The patch of Fe-S oxidoreductase that this binder covered was largely a greasy, aromatic-rich helical surface, with the exposed edge of a β-strand beside it. The binder, a 79-residue miniprotein, laid helices across that surface and paired a short strand with the edge.

Target sequence: MSAGPRALPLARLGYWYATGVGFLWGLIWSTGPIERHDGLWVFRGMPKWTFGRGGSCVGSCYLTDQNAGPAVLRHERVHREQWRRYGLAMPLLYALAGRDPLRNRFEVEAGLRDGGYLRGPVPRTAAAHTDRPPHQAPPTLGA

Starting binder: PRYDDDDDEDDANAYGGGDDGNGDVFVVPDGFRRALRQLFIDLLSKGSPFAYLFFFSVAVMMNSDAALAVLLLMLRAAR

Backbone model:
Amino acid sequence: MSAGPRALPLARLGYWYATGVGFLWGLIWSTGPIERHDGLWVFRGMPKWTFGRGGSCVGSCYLTDQNAGPAVLRHERVHREQWRRYGLAMPLLYALAGRDPLRNRFEVEAGLRDGGYLRGPVPRTAAAHTDRPPHQAPPTLGA
Amino acid sequence: PRYDDDDDEDDANAYGGGDDGNGDVFVVPDGFRRALRQLFIDLLSKGSPFAYLFFFSVAVMMNSDAALAVLLLMLRAAR
């Protein structure tokens, strides 16, 4: 499914290697079960020294303590696609894009609000749905 | 508790999670995790080049400053 964006040569092999490294690192240091969310392998309960900021995405693996809400996972799926596109060049390209996450093109592409770089009111999407005409509300989704 | 976890690693490596893999949970036996951690520590203490490569890969992939430092060191050593 990498046919859309232009991928560097050998990016697929680099992505595979990064995923393997991330998976093994998570297997060693996480606690509890491994979770699968929309193409990500999520490892929770990681010690703080084993990942950066609120979590690290390495290939298709997301390594975190407890920061794995839906917005963050949307953000991290974009990082997975960046790994698929750039392979092992990804860490270097990220470094060259700058240290300010608000200006780093990889973080901007992944969504600054979803990544937790912007604080503010979050749209109440479920509340907006429940504010329908009084004749009948949709059934509550199991969440 | 191994009744459903024997092939998921192949899926993770080959495809990265097809359509959406929504919230599936895969149990890891504590004994397996502990043994794997001990193996990693033992290999590092014995100076295994594979353990060093693995740890180095982790550092580079999670820390862009480390990736730059490694690149600069490699360029310097190539002179």

Nothing was measured in a lab: every structure and outcome here was computed. Mutations were always in the binder, and each trial was built on the current lead and compared with it.

## Trial 1

We began on the binder's strand with V25S+F26I. Val25 touched target Pro33, while Phe26 hydrogen-bonded backbone to backbone with target Ile34 and leaned on Ile34 and Trp41. Predicted binding held. The pose shifted and Ser25 made little contact, but Ile26 kept the backbone bond, suggesting that the pairing mattered more than these side chains.

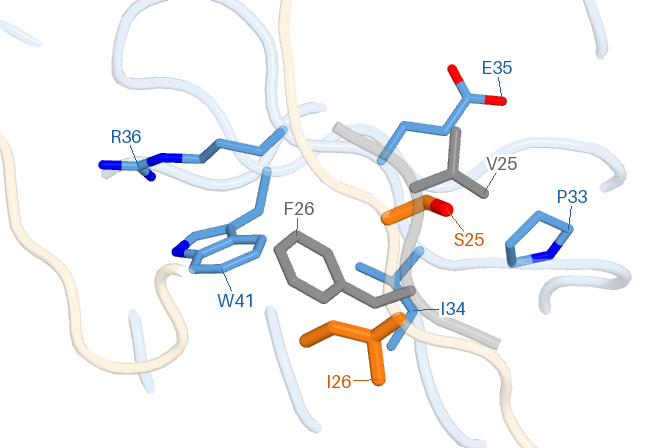
F26I and V25S beside target Pro33, Ile34 and Trp41, with old side chains gray, new ones orange and target residues blue. Dashes in these pictures mark polar contacts in a single prediction; a bond that most other predictions lack is treated as absent in the text.

## Trial 2

Next came V25L+F54M+S57W+S64I. Val25 met target Pro33, and Phe54 nestled among target Val21, Leu24, Trp25 and Ile28. Ser57 hydrogen-bonded to target Tyr17, and Ser64 touched target Tyr94 and Ala95. The current lead remained by far the better predicted binder. The pose moved, Met54 and Ile64 found no stable partners, and Trp57 lost the hydrogen bond. Any of these losses could have contributed.

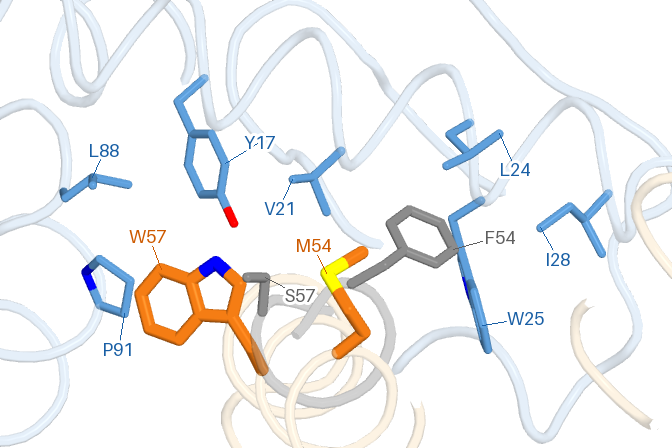
F54M and S57W with target Tyr17, Val21, Leu24, Trp25 and Ile28.

## Trial 3

R33V+F54W+S57H+A67I changed Phe54 and Ser57 again, along with Ala67, which grazed target Pro91, and Arg33, which hydrogen-bonded to the backbone of target Leu27, Ser30 and Gly32. The computed verdict was much weaker binding. No reliable pose emerged, leaving no contacts to interpret.

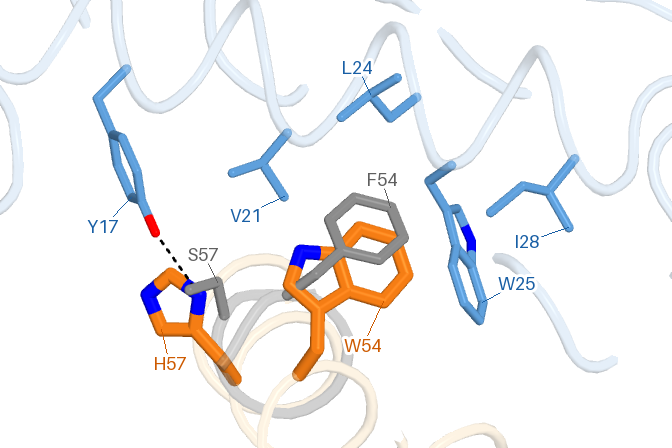
F54W and S57H with target Tyr17, Val21, Leu24 and Trp25.

## Trial 4

F26W+R37H+S64A altered the strand's Phe26, Ser64 near target Tyr94, and Arg37, which bonded to target Ile28's backbone and lay against Trp29. This variant was predicted to bind worse. Trp26 kept its contacts in a shifted pose, but His37 no longer reached target Trp29 and Ala64 disengaged. Shorter side chains may have left the interface less covered.

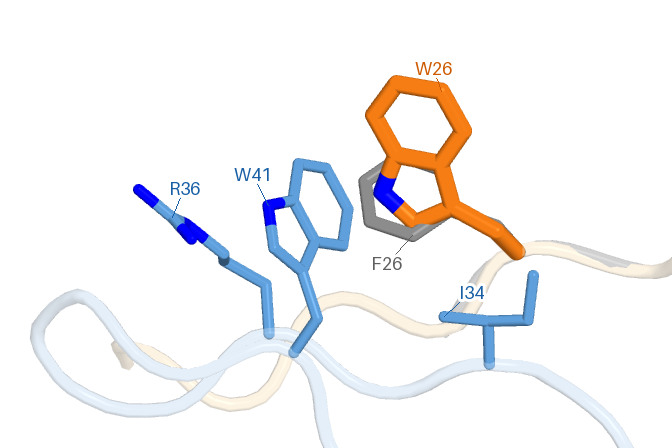
F26W with target Ile34, Arg36 and Trp41.

## Trial 5

In V27F+V58A, the outgoing Val27 only brushed target Pro33, and binder Val58 rested on target Trp25. Predicted binding improved, making this the current lead. Phe27 settled on Pro33, and Ala58 still touched Trp25. Binder Met62 and Ser64 gained hydrogen bonds to target Gly52, Ser56 and Trp49, though binder Asp65 lost its salt bridge to target Arg99. Perhaps alanine let the helix sit closer, but neither mutation was tried alone.

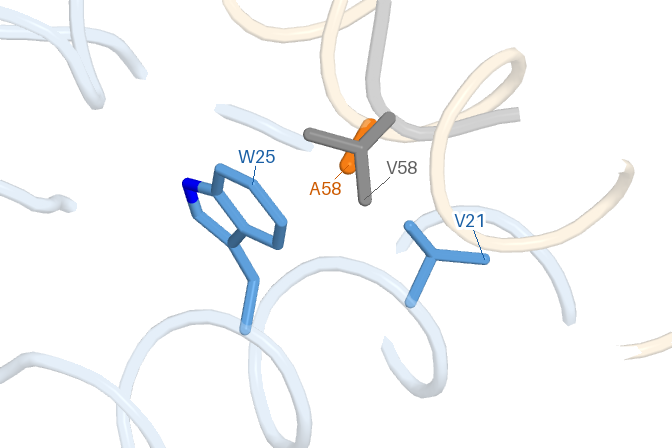
V58A with target Val21 and Trp25.

## Trial 6

Then came G23V+D24V+M62T. Gly23 skimmed target Arg36, Asp24 paired with that residue's backbone, and Met62 contacted target Trp25, Ser56, Val58 and Leu63. The current lead was outperformed in the prediction, and this variant replaced it. Val23 reached target His37, Val24 preserved the pairing, and Thr62 kept the backbone bonds while shedding most of methionine's packing. Valine's preference for strands may have helped.

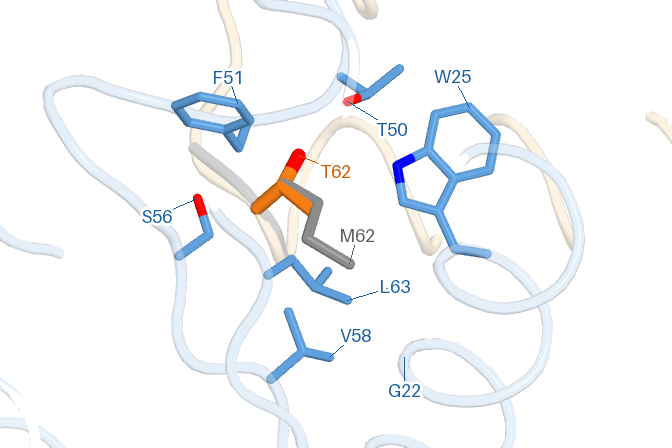
M62T with target Trp25, Ser56, Val58 and Leu63.

## Trial 7

F26M+R33Y+S57L+A66L replaced Phe26 by target Trp41, Ala66 by target Trp49, and two hydrogen-bonding residues, Arg33 at target Ser30 and Ser57 at target Tyr17. Modelled binding came out far weaker. Leu66 added contact with target Trp25, but Tyr33 and Leu57 lost their predecessors' hydrogen bonds. Extra greasy contact apparently could not compensate.

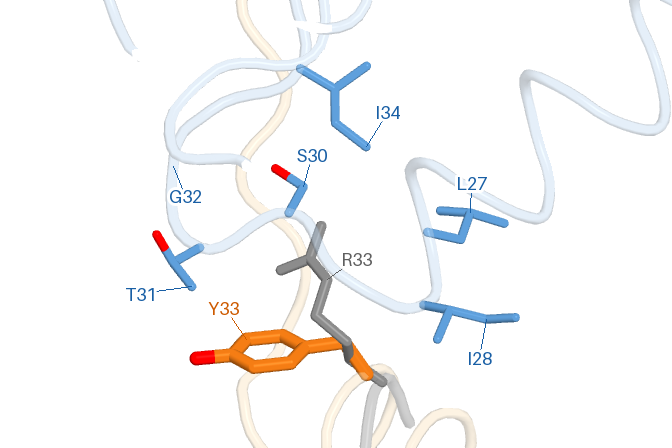
R33Y with target Leu27, Ser30 and Gly32.

## Trial 8

V25L+F32M changed Val25, on target Pro33, and Phe32, which barely met target Leu27. The variant was expected to bind about equally well. Leu25 extended to target Glu35 and Met32 made no lasting contact, so both changes looked peripheral.

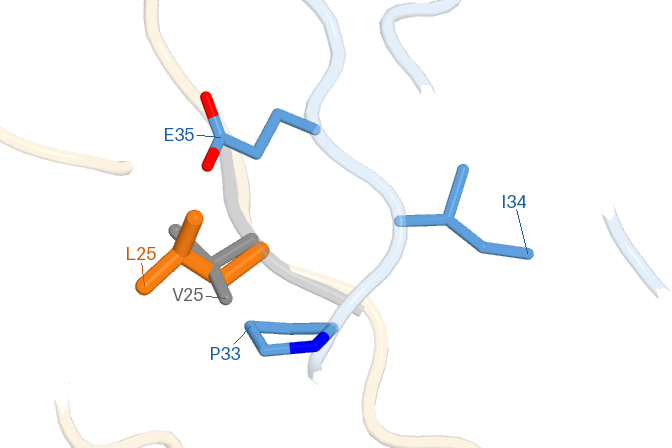
V25L with target Pro33, Ile34 and Glu35.

## Trial 9

In D11A+F26V+L36M, Asp11 had no regular partner, Phe26 lay on target Trp41, and Leu36 on target Leu27. Computed binding stayed level. Ala11 remained uninvolved, Met36 made only glancing contacts, and Val26 gave up Trp41 but kept its backbone bond. Again, the ring seemed dispensable.

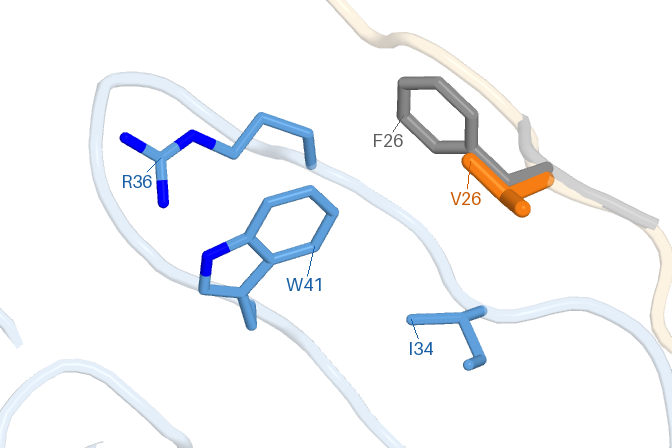
F26V with target Ile34, Arg36 and Trp41.

## Trial 10

F32L+R37F+F55Y involved Phe32 near target Leu27, Arg37 bonded to target Ile28, and Phe55 against target Trp25 and Trp49. The prediction favored the current lead by a wide margin. Leu32 lost touch, Tyr55 lost Trp49, and Phe37 packed without the hydrogen bond. As the pose shifted, binder Arg33 also lost bonds. Disrupting both arginines was plausibly costly.

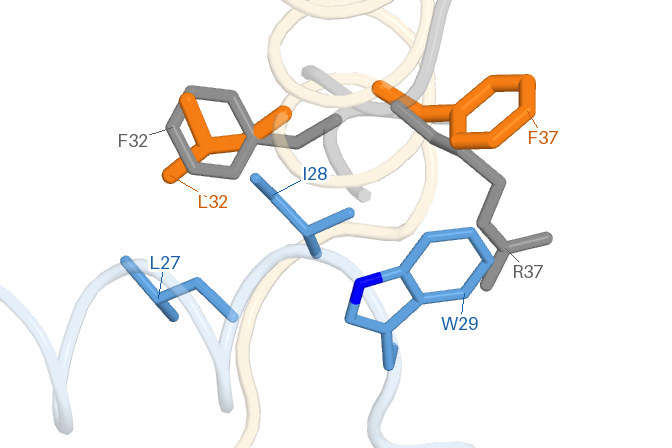
R37F and F32L with target Leu27, Ile28 and Trp29.

## Trial 11

V60T+A67G changed Val60, on target Pro91, and Ala67, by then on target Trp49. The computed call was weaker binding. Both replacements barely reached those partners. Threonine is more polar, and glycine removes a methyl group and loosens helices, so either could have been responsible.

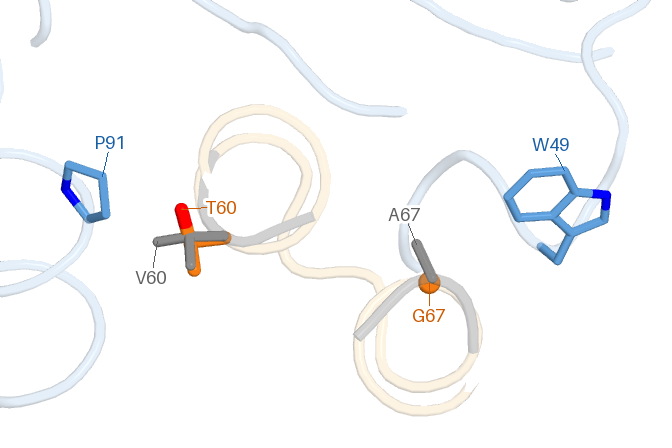
A67G and V60T with target Trp49 and Pro91.

## Trial 12

D10E+A12G+R33K+M61F combined two positions without steady contacts, the hydrogen-bonding Arg33, and Met61, which sat among target Tyr17, Ala18, Val21, Val58 and Trp83. This variant was predicted to bind about as well. Lys33 kept the bonds to target Ser30 and Gly32, suggesting that another long, positive donor could serve. Phe61 added target Leu88 and Pro91 without evident benefit.

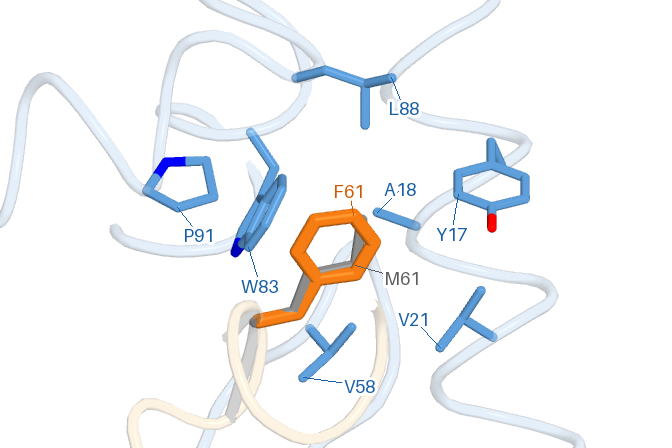
M61F with target Tyr17, Val21, Trp83, Leu88 and Pro91.

## Trial 13

In G17R+V25L+F55L+A67V, Gly17 had no target partner, Val25 touched target Pro33, Phe55 met target Trp25 and Trp49, and Ala67 met Trp49. Predicted binding improved, and this became the current lead. Arg17 stayed uninvolved, Leu25 added target Glu35, Leu55 kept only Trp25, and Val67 spanned target Trp25, Trp49 and Thr50. Since V25L had appeared in a neutral trial, repacking around the tryptophans seemed the likelier cause.

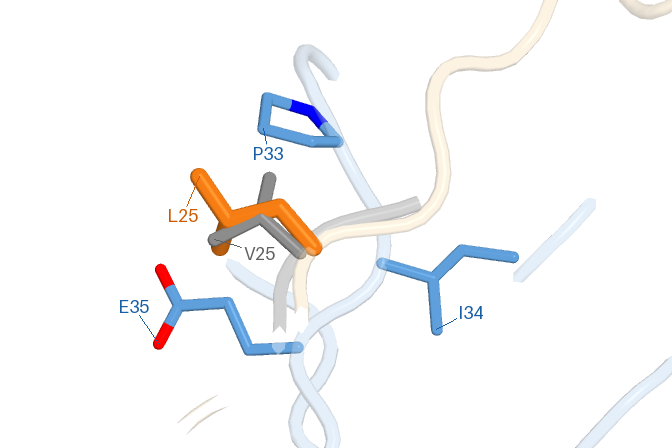
V25L with target Pro33, Ile34 and Glu35.

## Trial 14

M61F+N63G revisited Met61, in its pocket by target Trp83, and changed Asn63, which grazed target Gly52. The variant matched the current lead in predicted binding. Phe61 again reached target Leu88 and Pro91, while Gly63 stayed marginal. Methionine apparently filled the pocket well enough.

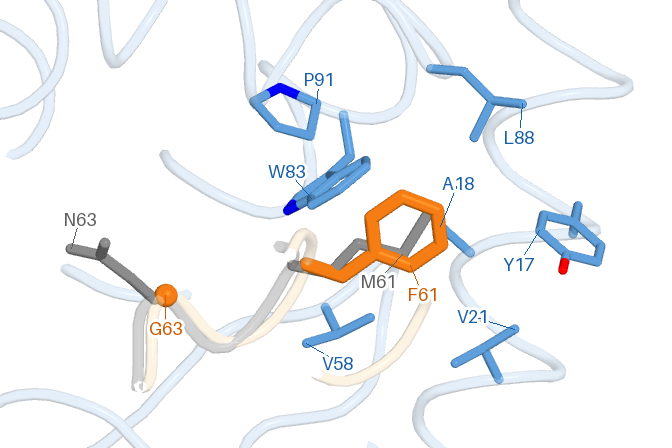
M61F and N63G with target Tyr17, Trp83, Leu88 and Pro91.

## Trial 15

F26Y+M61F+L71F changed Phe26 on target Trp41, Met61 in the same pocket, and Leu71, by then without a partner. Modelled binding was essentially unchanged. The pose shifted, Tyr26 added target Arg36, Phe61 spread as before, and Phe71 found nothing. More contact did not automatically earn a better prediction.

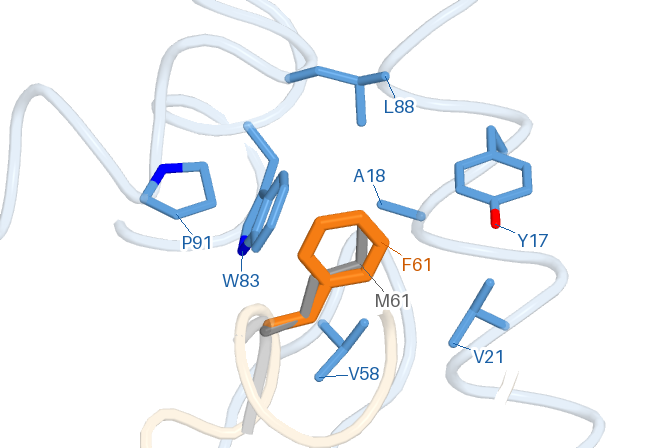
M61F with target Tyr17, Val21, Trp83 and Pro91.

## Trial 16

L25Q+L55F+V67I altered Leu25 on target Pro33 and Glu35, Leu55 on target Trp25, and Val67 across target Trp25, Trp49 and Thr50. The variant was expected to bind worse. Gln25 lost Glu35, while Phe55 and Ile67 kept the same partners. Crowding at the tryptophans was possible, but the contacts did not settle it.

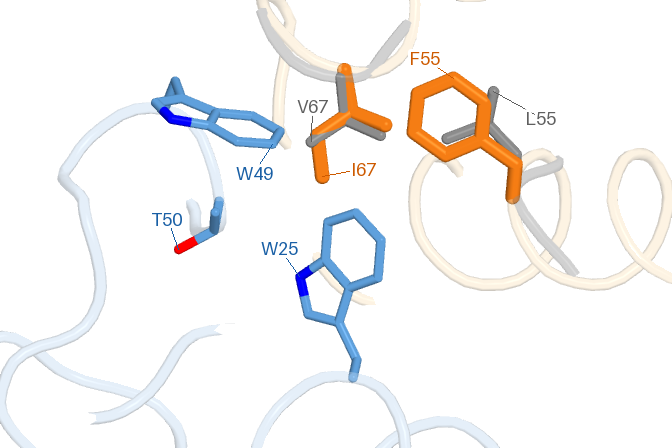
V67I and L55F with target Trp25, Trp49 and Thr50.

## Trial 17

F26V+L55S shrank Phe26, on target Trp41, and Leu55, on target Trp25. Predicted binding worsened. Val26 kept only its backbone bond, Ser55 disengaged, and binder Ser64 and Val67 both lost target Trp49. Because F26V had been tolerated earlier, the polar serine was the likelier cause.

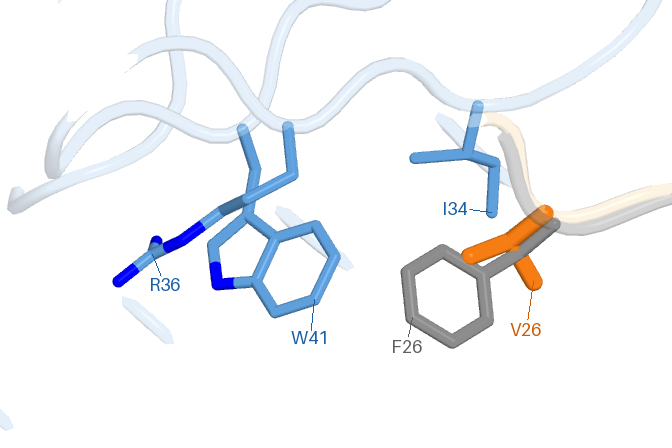
F26V with target Ile34, Arg36 and Trp41.

## What the target wanted

The best design came from trial 13 and carried the mutations of trials 5, 6 and 13. It had a confidently modelled interface and was predicted to bind far better than the start.

Final binder: PRYDDDDDEDDANAYGRGDDGNVVLFFVPDGFRRALRQLFIDLLSKGSPFAYLFLFSAAVMTNSDAVLAVLLLMLRAAR

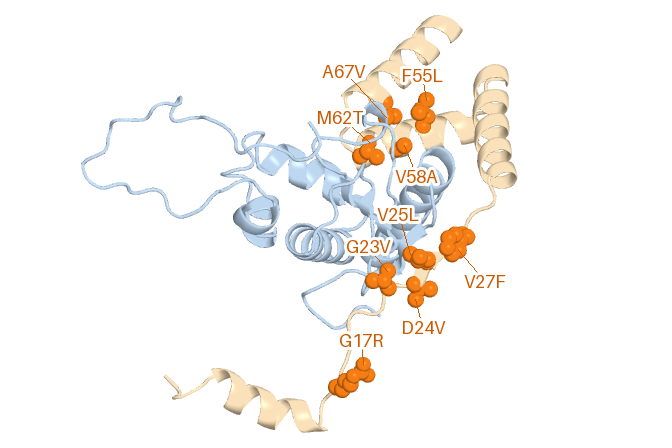
The final complex, with the target pale blue, the binder pale orange and side chains changed from the start as orange spheres.

The predictions favored a hydrophobic collar around target Trp25 and Trp49, formed by binder Phe40, Phe54, Leu55, Ala58 and Val67. Fit seemed to matter more than bulk: variants with a ring or serine replacing Leu55, or isoleucine at 67, fell behind. Binder Val60 covered target Pro91, and position 61 accepted methionine or phenylalanine.

They also favored specific hydrogen bonds: a long, positive side chain at binder position 33 for the backbone around target Ser30, arginine at 37 for target Ile28 and Trp29, and serine at 57 for target Tyr17. Along the strand, binder positions 24 and 26 needed to stay paired with target Arg36 and Ile34, with some freedom of side chain, and the best design placed Phe27 on target Pro33.

The changes to avoid, according to the predictions, were replacing Phe54 or Arg37, enlarging Ser57, and removing the positive charge at 33. Each appeared only in poorer variants, although always alongside other mutations.